# Recognition of a DUF2262 domain by a designed minibinder

The surface covered by this binder lay on a DUF2262 domain-containing protein from Bacteroidota. It comprised a face of β-strands rich in charged side chains, neighbouring loops, and a hydrophobic patch on the N-terminal helix.

Target sequence: MGILDIFKKPTIIEDDFFGKLRFRKTNDSENSYFEGKGLFGPTGKEIEFIIKGKESGPELKQKEFYNWVQENYRELITRLTPLVEEEFGNWKESFKIKNFDKEFKLVGITIPRHCKTTMEWDISFDTIHDENHQVTVDFIGKEPQGVLIDG

Starting binder, 91 residues: MTLEELIELIRSVLRARGFSDVEYDFDEETQVLEFRASNNERDPDRRRLLELAFFLDRPGSDVIDDVGNYKNPGRVAMRVRRLIERYREEQ

Folding the sequences together gives this model.
Amino acid sequence: MGILDIFKKPTIIEDDFFGKLRFRKTNDSENSYFEGKGLFGPTGKEIEFIIKGKESGPELKQKEFYNWVQENYRELITRLTPLVEEEFGNWKESFKIKNFDKEFKLVGITIPRHCKTTMEWDISFDTIHDENHQVTVDFIGKEPQGVLIDG
Amino acid sequence: MTLEELIELIRSVLRARGFSDVEYDFDEETQVLEFRASNNERDPDRRRLLELAFFLDRPGSDVIDDVGNYKNPGRVAMRVRRLIERYREEQ
């Protein structure tokens, strides 16, 4: 599969939970995924989905995982905050997040293919503190593992 | 944002993900911007190669092609698409 595929029509499905999704096939079928957008309840804002999976569509456990993330969002933010503060350092007057929702905007989530208690997944934020970069926090279950800033 | 600035931001995204060798091409006639990113690993089992292509003038048309062992191409795609959308909006 190569660059000439940019002229091919994408595979689109309509999922009753996630809405309109675009399927992306990869050479290793274990890494294929869907792209979509949807409302994230805790913030009331639209985010982008990366839903790892095969062409048959999202599975029930992935829909349950997304709901679990929404139900636990505030705890997840509490857990990840110290890591983000450490990553930004203290050169901004001992950098502390004063109001997470005003300073960081959740914009994306990767929903793992195998939704187990040890599943690896991540979320990404835009931030007022670095407009040219995006902040990604990786998780295993509820435990944040690290922060990557790129952009 | 200029095209040169967009390209450097995309290279930064790719380099942060371990792709140390990033080549690009822009075809002004078709408006296709493409990247070829490699971690320069010689062992086929550890080699990562990612190919990206986007229309700069049209939303929704893009290609992400993982030719190697990179397990998270969707994250890269999402970030790069956001940068390209910002570029389009600023034109």

All structures and binding outcomes here were computed, and none was tested by experiment. Each variant was made from, and compared with, the best design up to that point, called the reference.

## 1. E34R, G60A and D65Y

The binder received E to R at position 34, G to A at 60 and D to Y at 65. Strand residue E34 had rested against target I3, loop residue G60 had no lasting partner, and strand residue D65 had grazed target N27.

This variant was predicted to bind about as strongly as the reference, which was retained. R34 still met target I3, suggesting that this contact did not depend on charge. A60 and Y65 found no steady partners, and binder D62 lost its salt bridge to target R24.

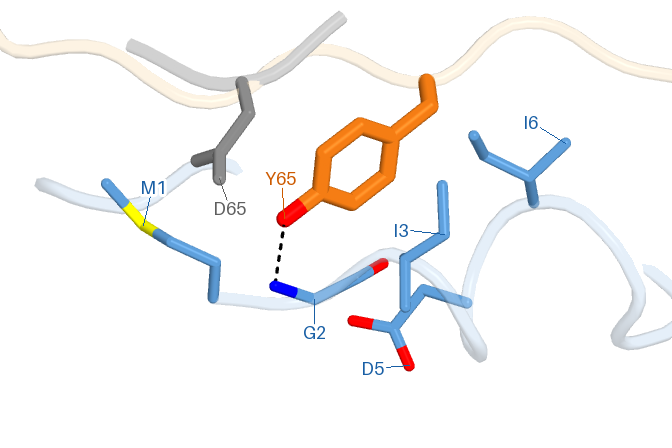
D65Y near target M1, I3, D5 and I6, with the old binder laid onto the new pose; the old side chain is gray, the new one orange and target residues blue. Each close-up shows one of several predicted models, with close polar atoms joined by dashes; the text follows the consensus of the predictions, so the two can differ.

## 2. S12E, R17N and V67D

The replacements were S to E at position 12 and R to N at 17, in the first helix, and V to D at loop position 67. R17 had lain against target L148 and formed a salt bridge with D150. S12 and V67 had brushed target G151 and N27, respectively.

Predicted binding trailed that of the reference. The complex could not be modelled reliably, so no single replacement could be blamed.

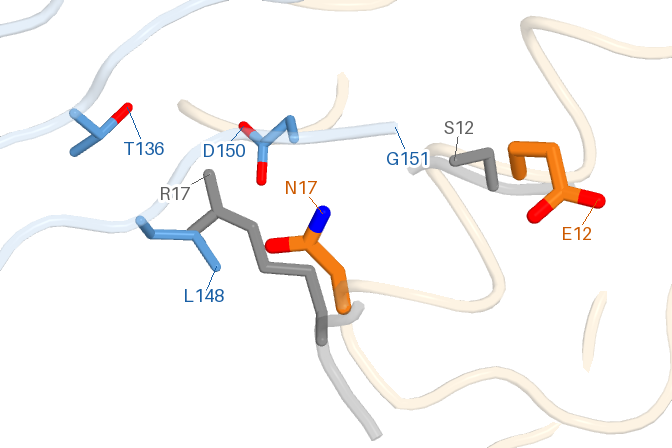
R17N and S12E beside target T136, L148, D150 and G151.

## 3. R86T

R to T at position 86 shortened a second-helix residue that had hydrogen-bonded to target N132 and the backbone of E131.

This replacement lowered predicted affinity and left the binder's placement uncertain. Threonine probably lacked the reach to hold that target loop.

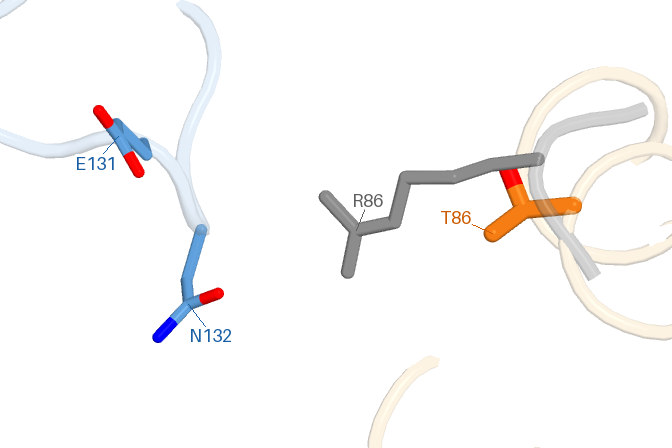
R86T beside target E131 and N132.

## 4. I64Q

I to Q at position 64 altered a fourth-strand residue with no persistent target contact.

Binding was expected to stay level, and the reference was kept. Q64 only skimmed target D5, so its amide apparently added little.

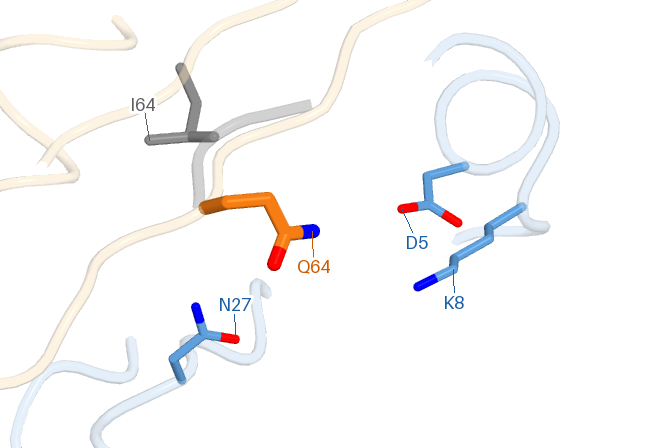
I64Q near target D5, K8 and N27, with the old binder laid onto the new pose.

## 5. G68E, K71D and A77H

This variant combined G to E at position 68 and K to D at 71, both in a loop, with A to H at 77 in the second helix. G68 had no steady partner, K71 had grazed target N31 and K52, and A77 had just reached target Y33.

With these replacements, predicted binding improved greatly, and the variant became the reference. H77 lay against target R24 and hydrogen-bonded to Y33. D71 made a backbone hydrogen bond to target K52, while E68 brushed target N27. Binder I64 also settled against target R24. Histidine plausibly filled space that alanine had left empty, and aspartate may have suited the nearby lysine, but their contributions were not separated.

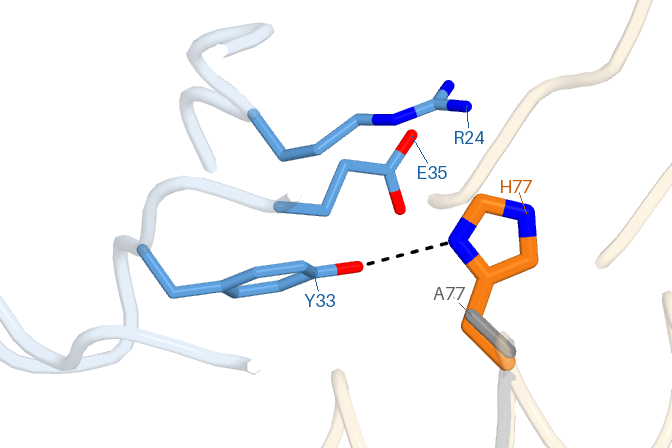
A77H beside target R24, Y33 and E35.

## 6. S61L, V63S and M78R

The replacements were S to L at position 61, V to S at 63 and M to R at 78. In the fourth strand, S61 had contacted target I6, and V63 both D5 and I6. Helix residue M78 had covered target E48 and I50.

Modelled affinity fell sharply. L61 merely grazed target F7, and S63 met F7 and hydrogen-bonded to the I6 backbone. R78 lay against target E48 and G108 and bonded to S124, but left I50. Lost hydrophobic contact may have outweighed the new hydrogen bonds.

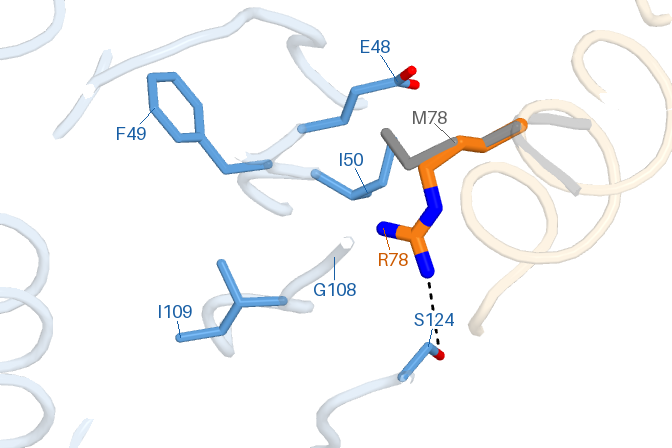
M78R among target E48, I50, G108 and S124.

## 7. S61L, I64Q and M78R

Here S to L at position 61 and M to R at 78 accompanied I to Q at 64. The old residues had touched target I6, the E48 and I50 pair, and R24, respectively.

This binder was predicted to bind more weakly than the reference. L61 kept target I6, Q64 exchanged target R24 for a hydrogen bond with Y33, and R78 again traded target I50 for G108 and S124. The shared replacements came under suspicion, though neither was isolated.

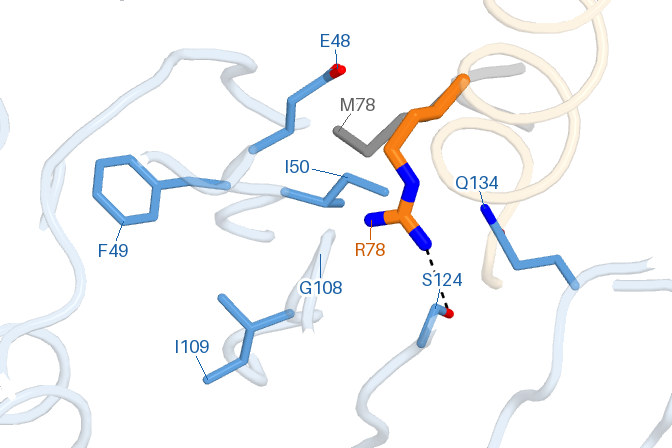
M78R near target E48, I50, G108, S124 and Q134.

## 8. D65E

D to E at position 65 lengthened a side chain that had touched target M1 and sat near the like charge of target D5.

Computed binding fell short of the reference. E65 shifted to target I3, while binder F55 lost target I6 and binder L9 lost target N132. The extra methylene may have unsettled the fit against the N-terminal helix.

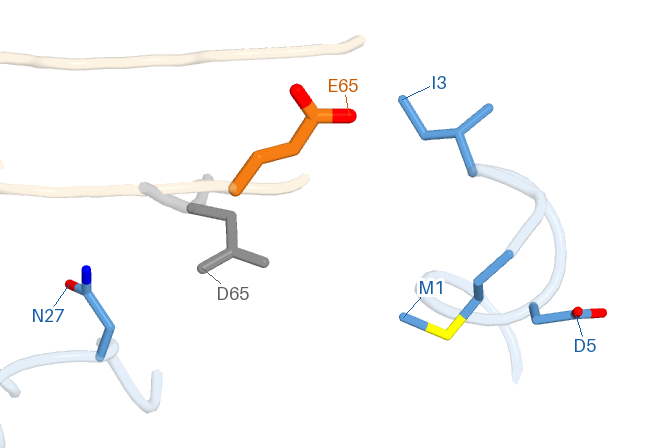
D65E near target M1, I3, D5 and N27.

## 9. R17G, F55D and R86Q

The binder received R to G at position 17, F to D at 55 and R to Q at 86. R17 had engaged target T136, L148 and D150. Third-strand F55 had covered target I6 and F7, and R86 had bonded to target E131 and N132.

Together these lowered predicted affinity. G17 had no stable contact, D55 scarcely reached target I6, and Q86 only brushed target N132. Any of these losses could have mattered, and a carboxylate was chemically a poor substitute for an aromatic ring on a hydrophobic patch.

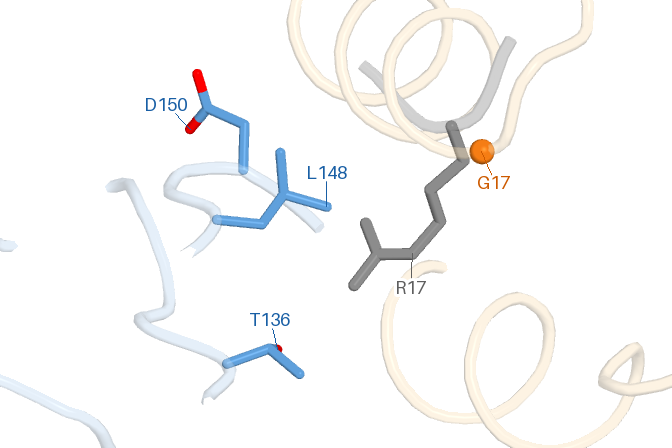
R17G beside target T136, L148 and D150.

## 10. G74A

G to A at position 74 added a methyl group where the second helix had lightly touched target Y33 and I50.

Binding was expected to decrease markedly. A74 pressed against both residues, but binder P73 lost target Y33 and binder I64 lost target R24. The methyl probably acted as a wedge where glycine had allowed close approach.

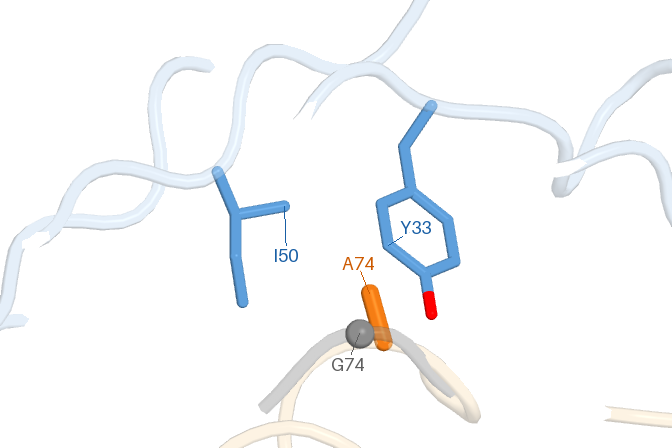
G74A beside target Y33 and I50.

## 11. S61A, V67A and H77A

The replacements were S to A at position 61, V to A at 67 and H to A at 77. S61 had touched target I6. V67 had rested on target T26, with a backbone hydrogen bond to N27, and H77 had engaged target R24 and Y33.

With these truncations, predicted binding weakened. A61 lost steady contact, A67 only grazed target D28 and N31, and A77 hardly reached target Y33. This was consistent with a useful role for H77 without establishing it.

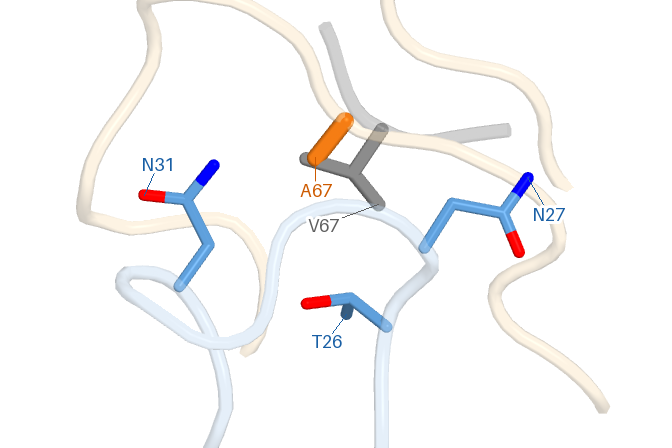
V67A near target T26, N27 and N31.

## 12. N72Q

N to Q at position 72 extended a loop residue that had hydrogen-bonded to target D122.

Modelled affinity fell. Q72 kept that bond, although binder S12 lost target G151 and binder D65 lost target M1. The local contacts did not explain the decline.

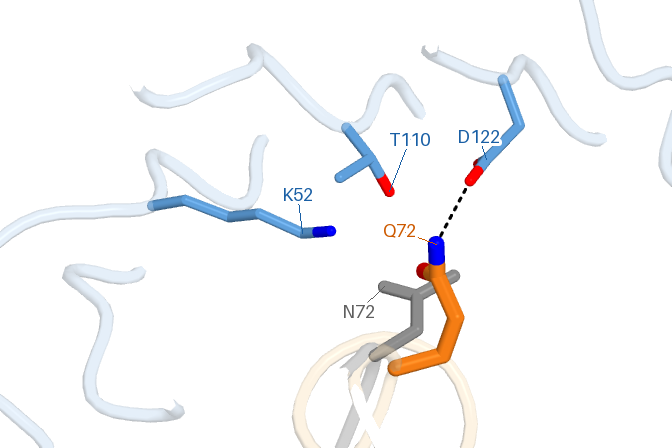
N72Q near target K52, T110 and D122.

## 13. R81M

R to M at position 81 removed a second-helix charge that had paired with target E35 while lying near target R24.

This variant was predicted to bind less strongly than the reference. M81 found no lasting partner, suggesting that the salt bridge had been worth more than any repulsion from target R24.

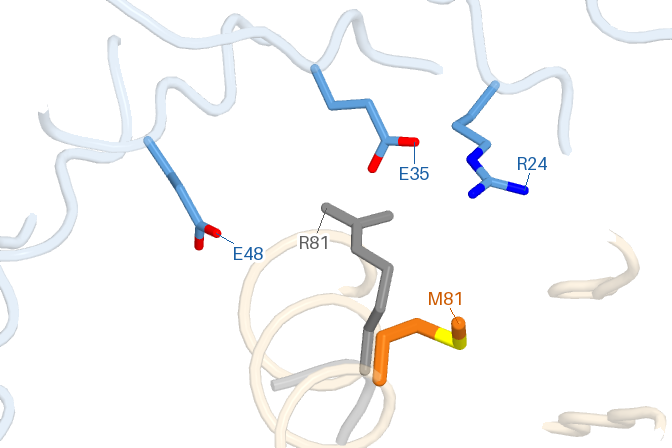
R81M near target R24, E35 and E48.

## 14. R17N

R to N at position 17 was made alone. The arginine had hydrogen-bonded to target T136, lain against L148 and formed a salt bridge with D150.

Predicted binding surpassed that of the reference, and this variant took its place. N17 hydrogen-bonded to target D150. Binder R75 moved from target D122 to T136, and binder R82 gained a salt bridge to target E48. The compact amide may have held D150 while making room for R75. In hindsight, the decline in variant 2 probably involved the accompanying replacements or the earlier background.

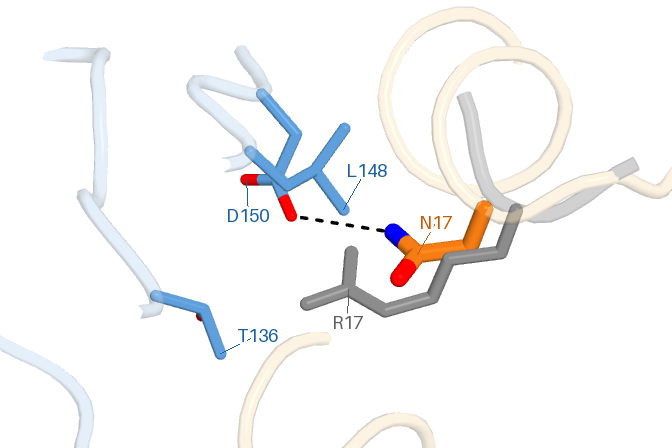
R17N beside target T136, L148 and D150.

## 15. T30D, D65V and M78R

This variant combined T to D at position 30, D to V at 65 and M to R at 78. Loop residue T30 had no steady contact, D65 had touched target M1 near D5, and M78 had rested on target E48 and G108.

The combination lowered predicted affinity. D30 and V65 had no stable partners. R78 added a hydrogen bond to target S124, but binder I64 and H77 both lost target R24. Arginine may have crowded the interface, although it was never tried alone.

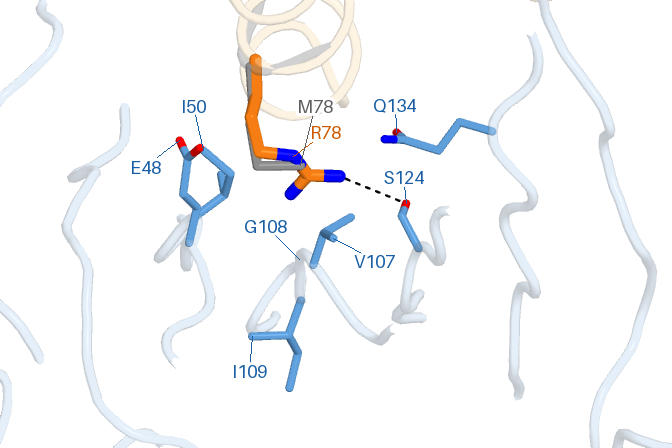
M78R among target E48, I50, V107, G108 and S124.

## What the target asked of a binder

The best design was variant 14, carrying R17N, G68E, K71D and A77H. It had a confidently modelled interface and was predicted to bind far better than the starting binder.

Final sequence: MTLEELIELIRSVLRANGFSDVEYDFDEETQVLEFRASNNERDPDRRRLLELAFFLDRPGSDVIDDVENYDNPGRVHMRVRRLIERYREEQ

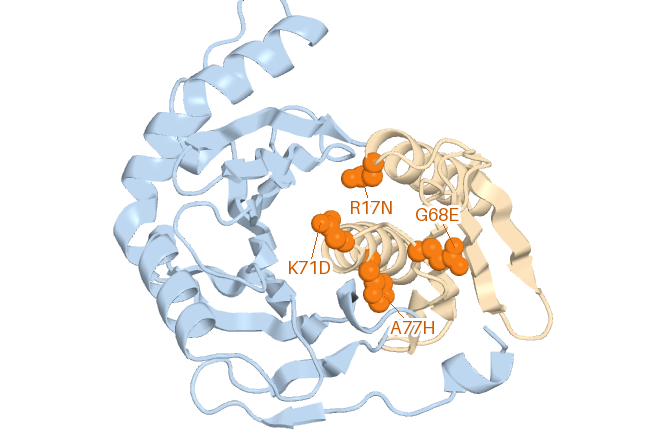
The final complex, with the target pale blue, the binder pale orange and side chains that differ from the start as orange spheres.

The predictions favored a second helix lying close to the target's strands, with glycine at binder position 74 and long, basic side chains at 81 and 86. In the final model, R81 paired with target E35 and E48, and R86 held the E131–N132 loop. Binder R79 and R82 added salt bridges to target D150, E48 and D126, though neither was varied. A small amide was preferred at position 17, facing target D150.

H77 against target R24 and Y33, together with E68 and D71, was favored as a group. On less direct evidence, the models supported hydrophobic F55 and V63 against the target's N-terminal helix, V67 beside target T26, and methionine at 78.

The predictions argued against adding bulk at 74, lengthening D65 or N72, removing the charge at 81, or shortening R86. Every combination containing R78 also fared worse despite its added hydrogen bond, suggesting that close fit mattered more on this surface than extra polar contacts.